Q: A methionine on one of the target's helices lies in the middle of this binding site. The target is a FAS1 domain-containing protein from Dothideomycetes: MKSFTTTAILSLTVAAYAAPTRNSVRQTPSTCIVATVYNPDVAQIEASITQWFSDVVNVNAFLDGVAANSLTTDLATAAQNALTNAQDEPCQLATLSSNAFARAIETAAFDCATEDLMDIFGVHVIDNLNLIIANPTNTQIVTQAVNDINQFRCCNVLTDATILWLDNAADNGLVGTVQTDAPREQACSAIQCTQKCTGFDNGVFGTVTV

The starting minibinder is: MVSKLYVIVGGKTIEIEIKSGEDLEGFKKLEKIALENKDSPPITVEAQKDNPWLFVYANYVRRLHPDINIEIEEID

In silico complex, binder last:
């Protein structure tokens, strides 16, 4: 019994292709204060660094206000405002991540800072802000969340942002035009860090270990 | 929250799921697909514009592998 000509039939599985499943109906709430720009020009890079600096300042003010018991709104409202700014930081990272400047030292520090933020930002900053918003009267949860936010901002996020801002500013003639040193919340003065990413070639960034 | 990258290569579309709380898993999946298909250019990565991490992942893979022709496209 051998007449089985199966045919490489066709299988026209070509169809896998036809799905217009990406005809999304928007209504997605934007998480970006300044929209992500793929292939930014110099003015867009300047705007991105400037906005990210503002995001950092606003999150610092929240963390300082919690520590000093000086918030002007209830905790959940203040944490939501901080979250709005923190959620914009990945938008600016995405804009700045398209930088293709090719000096080897800058490339290594840039890639390290990017990978570090990919690893820790969501888990240690965003998730903890959401925990505070969901549990504003639970003092133990709030204290633990704020301590974890401070640990990873002071030791990772603020240094990583500085690396990315300096690299983009150097590549685009913006040194001295934009702020490139991430300001630090007061809690950072009491936190010991091991710097993960090595320095920019201007000697500002430290070694990997203490 | 779950977001998706779509990798178009060799006439097929591969979906990568980015889960909340997963560190670098999405990047590693994208990198693996790019390396496995480096001889089948071009590789197109479609990223939903509402999740900026998708562009961060795609740009990072492209920077690590400049010899692979990776095109990145924004989608809704």
């Amino acid at each position: 019994m051998k007449s089985f000509t199966t045919t490489a039939i066709l299988s026209l599985t070509v169809a896998a292709y036809a799905a217009p499943t990406r005809n999304s109906v928007r209504q997605t709430p934007s998480t970006c204060i300044v929209a992500t720009v793929y292939n930014p020009d110099v003015a867009q890079i300047e705007a991105s660094i400037t906005q990210w600096f503002s995001d950092v300042v606003n999150v610092n003010a929240f963390l300082d206000g919690v520590a000093a018991n000086s918030l002007t709104t209830d905790l959940a409202t203040a944490a939501q405002n901080a979250l709005t700014n923190a959620q914009d930081e990945p938008c600016q990272l995405a804009t700045l991540s398209s930088n293709a400047f090719a000096r080897a030292i800058e490339t290594a520090a840039f890639d390290c800072a990017t990978e570090d933020l990919m690893d820790i930002f969501g888990v240690h900053v965003i998730d903890n802000l959401n925990l505070i918003i969901a549990n504003p009267t639970n003092t133990q949860i709030v204290t633990q969340a704020v301590n974890d936010i401070n640990q990873f901002r002071c030791c990772n996020v603020l240094t990583d942002a500085t690396i990315l801002w300096l690299d983009n500013a150097a590549d685009n003639g913006l040194v001295g035009t934009v702020q490139t040193d991430a300001p630090r919340e007061q809690a950072c003065s009491a936190i010991q860090c091991t710097q993960k990413c090595t320095g920019f070639d201007n000697g500002v960034f430290g070694t990997v270990t203490v | 929250m779950v977001s998706k990258l779509y990798v178009i290569v060799g006439g097929k579309t591969i979906e990568i799921e980015i889960k909340s709380g997963e560190d670098l898993e999405g990047f590693k999946k994208l990198e693996k697909i790019a390396l496995e298909n480096k001889d089948s250019p071009p590789i197109t990565v479609e990223a939903q514009k509402d999740n900026p991490w998708l562009f961060v992942y795609a740009n990072y893979v492209r920077r690590l592998h400049p010899d692979i022709n990776i095109e990145i496209e924004e989608i809704d």

What kind of evidence do we have?

A: Structures and outcomes alike are computed predictions, unverified by measurement. Each trial mutates the best binder so far, the template, and is compared with it.

Q: Binder Trp53 packs against target Pro90, Leu93, Leu117, Met118 and Phe121. Binder Phe55 only grazes the target, and Asp23 has no steady partner. Good or bad for binding: p.Asp23Tyr, p.Trp53Met and p.Phe55Leu?

A: Very bad, by prediction, with no reliable pose. Removing the broad indole from a hydrophobic patch is a plausible cause, though the mutations aren't separated.

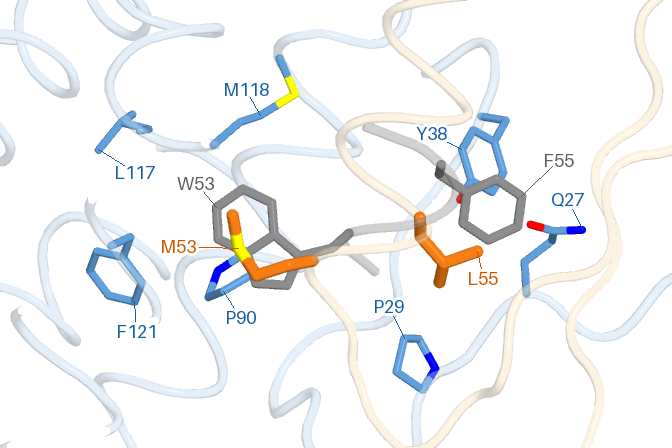
Binder p.Trp53Met and p.Phe55Leu, old side chains gray and new orange, with target Tyr38, Pro90 and Met118 in blue. In every panel, a dashed line is a polar contact in that particular model; the text follows the consensus of the predictions, so the two can differ.

Q: Binder Tyr6 rests on target Arg22. True or false: p.Tyr6Phe changes predicted binding very little.

A: True, and the template stays. The ring still meets Arg22, suggesting the hydroxyl is dispensable.

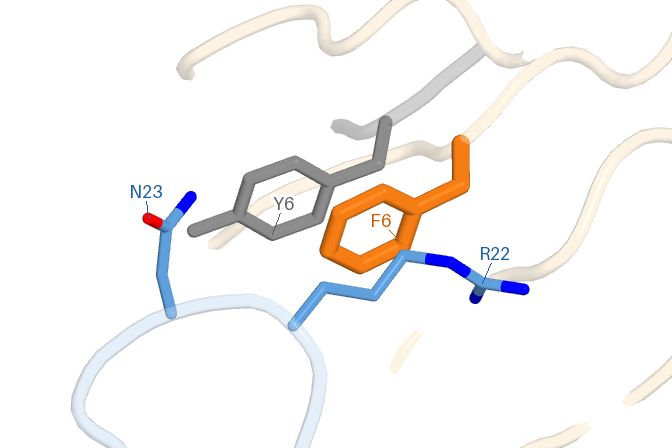
p.Tyr6Phe with target Arg22 and Asn23.

Q: On the binder's second helix, Val56 touches target Leu93, Ala94 and Met118, while Arg63 touches target Phe110 and salt-bridges Asp111. Are p.Val56Ser and p.Arg63Glu expected to increase affinity?

A: No; a large decrease is expected, and placement becomes uncertain. Serine sacrifices hydrophobic surface and glutamate may repel Asp111; either could be responsible.

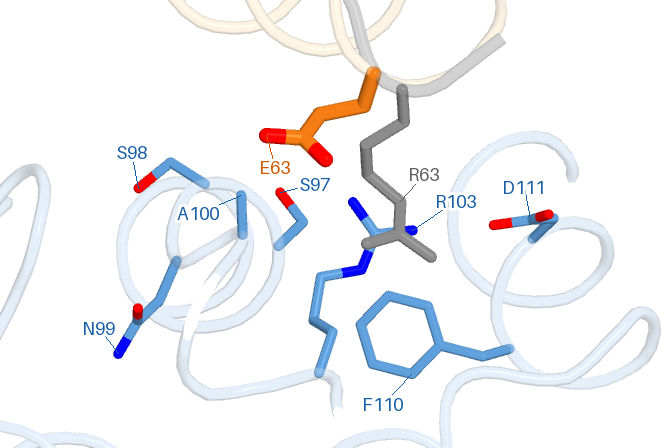
p.Arg63Glu with target Phe110 and Asp111.

Q: Binder Tyr60 covers target Asp111, Thr114, Glu115 and Met118, hydrogen-bonding to Glu115. Binder Ser20 brushes target Asp127, and binder Glu74 has no steady partner. What's the verdict on p.Ser20Glu, p.Tyr60Thr and p.Glu74Ala?

A: Favourable: predicted binding improves, and this becomes the template. Thr60 keeps only Met118, Ala74 meets target Tyr38, and Glu20 makes no lasting contact. Binder Asp23 reaches Met118, binder Phe27 reaches Glu115, and binder Arg63 hydrogen-bonds to target Ser97's backbone. Smaller side chains may let the binder settle differently.

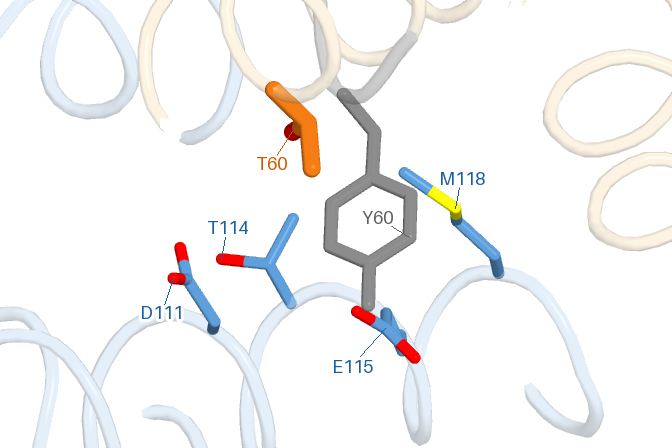
p.Tyr60Thr with target Asp111, Thr114, Glu115 and Met118.

Q: On the binder's first helix, Asp23 touches target Met118, and Leu24 touches target Met118 and Asp119. Good or bad: p.Asp23Glu with p.Leu24Ser?

A: Bad, with much weaker modelled binding. Glu23 merely grazes Met118, Ser24 disengages, and binder Phe27 and Thr60 lose that methionine too. Uncovering its hydrophobic side chain is probably costly.

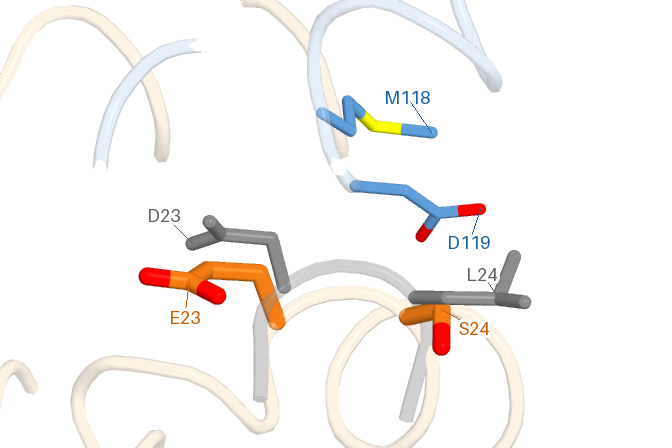
p.Leu24Ser and p.Asp23Glu with target Met118 and Asp119, the old binder overlaid on the new pose.

Q: Binder Leu24 holds those same partners, and Phe55 now lies against target Tyr38. True or false: p.Leu24Tyr with p.Phe55Pro changes predicted binding very little.

A: False; predicted binding deteriorates. Tyr24 adds target Glu115 and Pro55 retains Tyr38, so contacts don't explain it. Proline might strain the second helix.

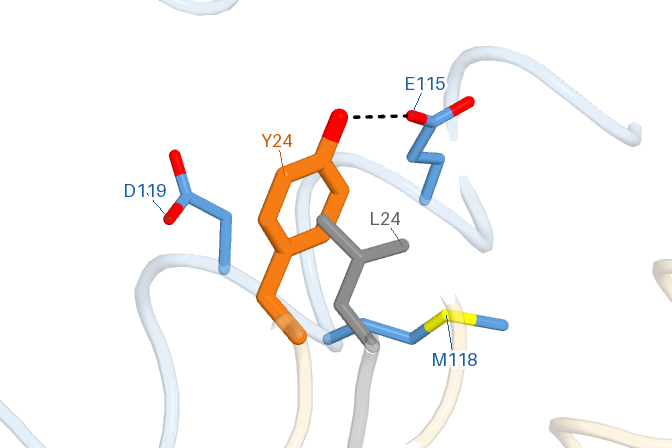
p.Leu24Tyr with target Glu115, Met118 and Asp119.

Q: Binder Asp23 sits against target Met118. Is p.Asp23Tyr alone expected to increase affinity?

A: No; a large decrease is expected. Tyr23 meets target Gln27 instead, binder Leu24 loses target Asp119, and binder Phe27 loses target Glu115 and Met118. The bulky ring seems to displace the first helix.

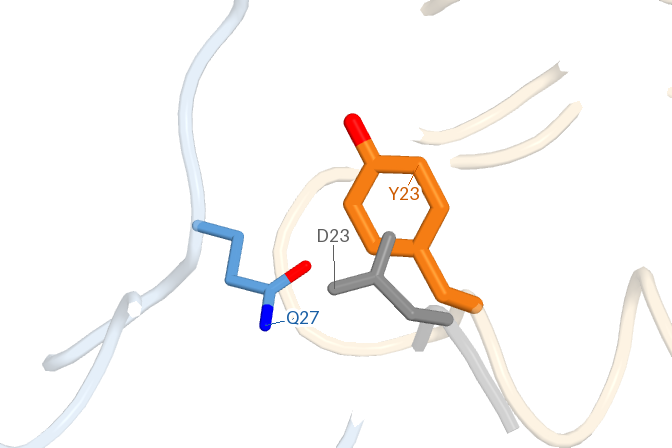
p.Asp23Tyr with target Gln27, the old binder overlaid on the new pose.

Q: Binder Asp50 touches target Pro29, binder Pro52 touches target Pro90 and Cys91, and binder Leu64 touches target Asp111. What's the verdict on p.Asp50Leu, p.Pro52Tyr and p.Leu64Arg?

A: Unfavourable, with far weaker predicted binding and no dependable pose. Tyrosine may not fit where compact proline sits, although the other mutations could contribute.

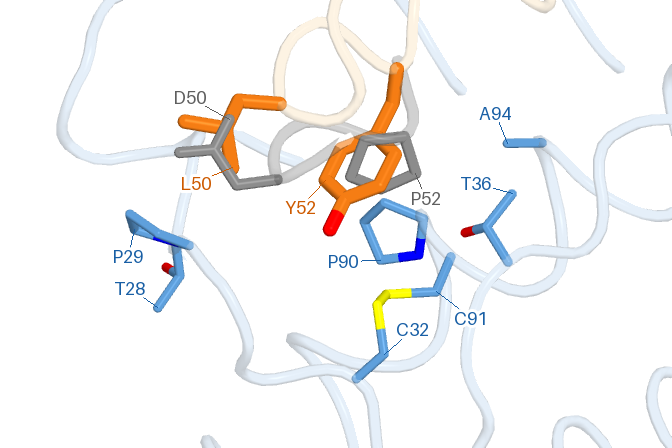
p.Pro52Tyr and p.Asp50Leu with target Pro29, Pro90 and Cys91.

Q: Binder Asn59 hydrogen-bonds to target Ser97 and lies against Ser97 and Ser98; binder Asp23 touches target Met118. Good or bad: p.Asp23Leu with p.Asn59Ser?

A: Very bad, as computed. Leu23 moves to target Gln27, while Ser59 touches Ser97 without the hydrogen bond. Serine may be too short, or the shift at 23 may be to blame.

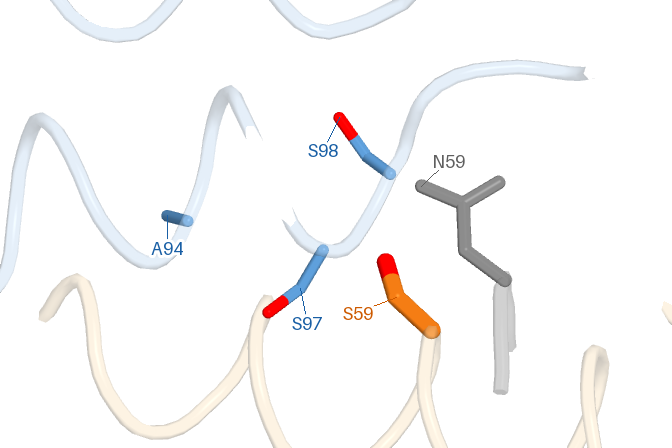
p.Asn59Ser with target Ala94, Ser97 and Ser98.

Q: Binder Phe27 contacts target Glu115 and Met118, and binder Asp50 contacts target Pro29. True or false: p.Phe27Trp with p.Asp50Ala changes predicted binding very little.

A: True, so neither is kept. Ala50 disengages and a few other contacts go, but Trp27 still covers Met118, which may suffice.

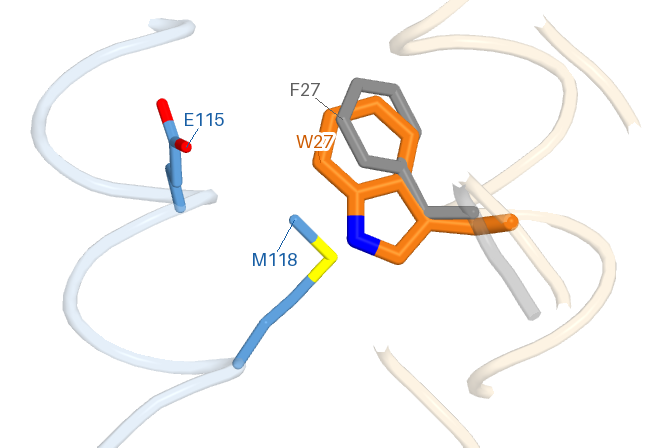
p.Phe27Trp with target Glu115 and Met118, the old binder overlaid on the new pose.

Q: Binder Leu24 meets target Met118 and Asp119, Asp50 meets target Pro29, and Asn59 meets the two target serines. Are p.Leu24Val, p.Asp50Leu and p.Asn59Asp expected to increase affinity?

A: No; a steep decrease is expected, with no trustworthy pose. Valine's shorter reach or aspartate's lack of a side-chain hydrogen-bond donor could matter.

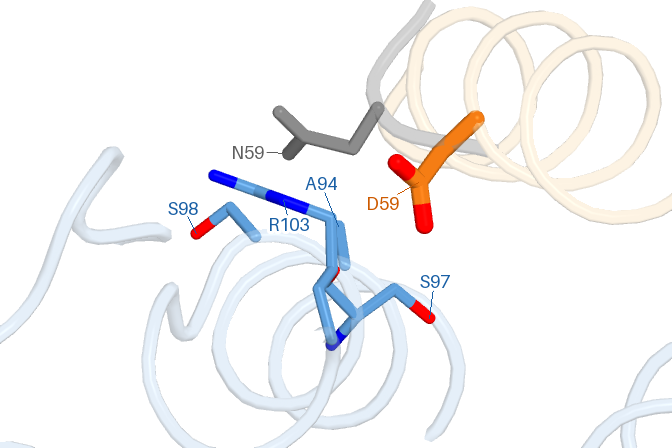
p.Asn59Asp with target Ser97, Ser98 and Arg103.

Q: Binder Pro52 nestles against target Pro90 and Cys91. What's the verdict on p.Pro52Leu alone?

A: Strongly unfavourable for predicted binding, and no convincing pose emerges. Leucine, like tyrosine, may be too large, and both lack proline's backbone rigidity.

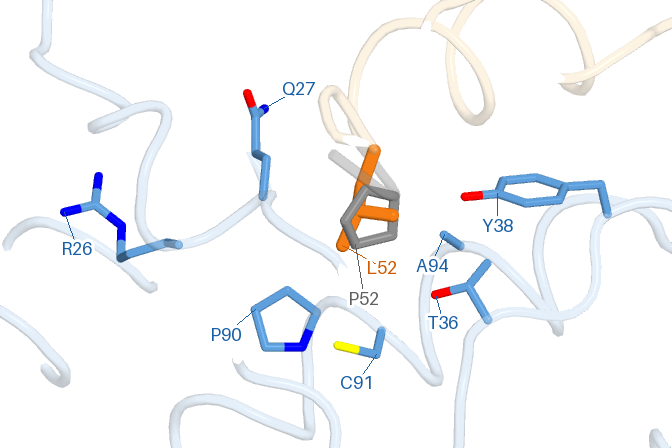
p.Pro52Leu with target Pro90, Cys91 and Ala94.

Q: Binder Phe55 touches target Tyr38, and binder Leu64 touches target Asp111. Good or bad: p.Phe55Leu with p.Leu64Lys?

A: Good: modelled binding improves, and both enter the template. Leu55 keeps Tyr38 and adds target Ala94; Lys64 keeps Asp111 and salt-bridges target Glu115. A snugger fit, a positive charge beside two acids, or both could explain it.

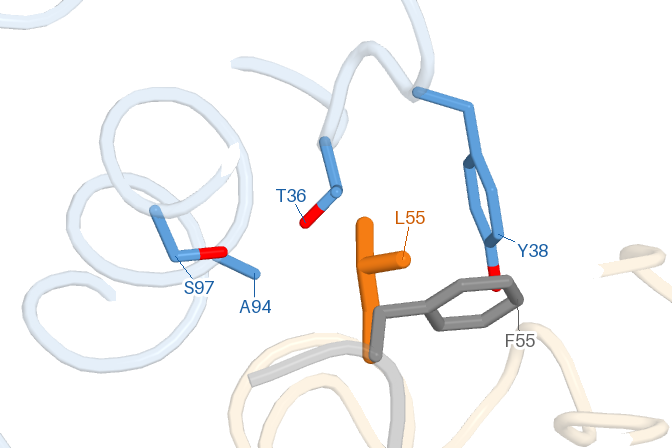
p.Phe55Leu with target Tyr38 and Ala94.

Q: Binder Tyr57 leans on target Met118. True or false: p.Tyr57Met changes predicted binding very little.

A: False; predicted binding improves, and the template takes it. Met57 only skims Met118, while binder Glu46 regains a salt bridge to target Arg22. The local contacts don't explain the gain; a flexible side chain may allow a better overall pose.

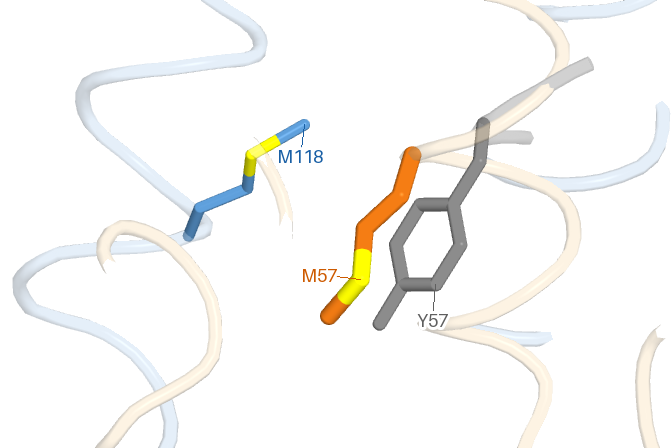
p.Tyr57Met with target Met118.

Q: Binder Asp23 touches target Met118, Ala47 grazes target Tyr38, and Leu55 contacts target Tyr38 and Ala94. Are p.Asp23Leu, p.Ala47Met and p.Leu55Ser expected to increase affinity?

A: No; a decrease is expected. Leu23 keeps Met118, and Met47 and Ser55 both meet Tyr38, but Ser55 misses Ala94 and binder Asn59 loses its hydrogen bond to target Ser97. Those losses may outweigh the added packing.

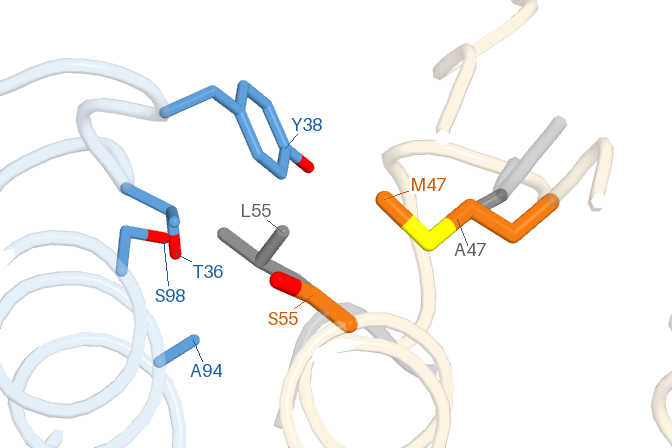
p.Leu55Ser and p.Ala47Met with target Tyr38 and Ala94.

Q: Which design is best overall?

A: The one carrying p.Ser20Glu, p.Phe55Leu, p.Tyr57Met, p.Tyr60Thr, p.Leu64Lys and p.Glu74Ala, predicted to bind far better than the start: MVSKLYVIVGGKTIEIEIKEGEDLEGFKKLEKIALENKDSPPITVEAQKDNPWLLVMANTVRRKHPDINIEIEAID

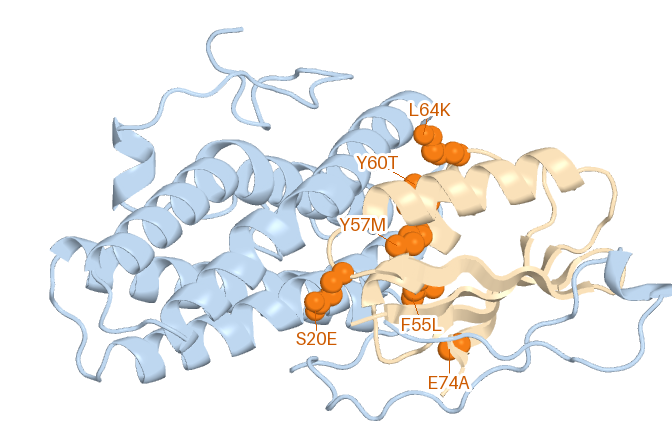
The final complex, target pale blue and binder pale orange, with mutated side chains as orange spheres.

Q: What does this target want from a binder?

A: The predictions favor a hydrophobic face on the binder's second helix: compact Pro52 against target Pro90 and Cys91, broad Trp53 in the patch around target Leu117, and aliphatic Leu55 and Val56 near target Ala94. From the first helix, Leu24 and an aromatic at 27 cover target Met118, alongside Asp23.

They also favor matched polar groups: binder Asn59 hydrogen-bonding to target Ser97, and positive residues at binder 63 and 64 facing target Asp111 and Glu115. More bulk needn't help, since the best design drops the tyrosines at 57 and 60.

The clearest things to avoid are leucine at binder 52 and tyrosine at 23. Serine at 24, 55, 56 or 59 and acids at 59 or 63 also look unfavourable, though only from trials combining several mutations.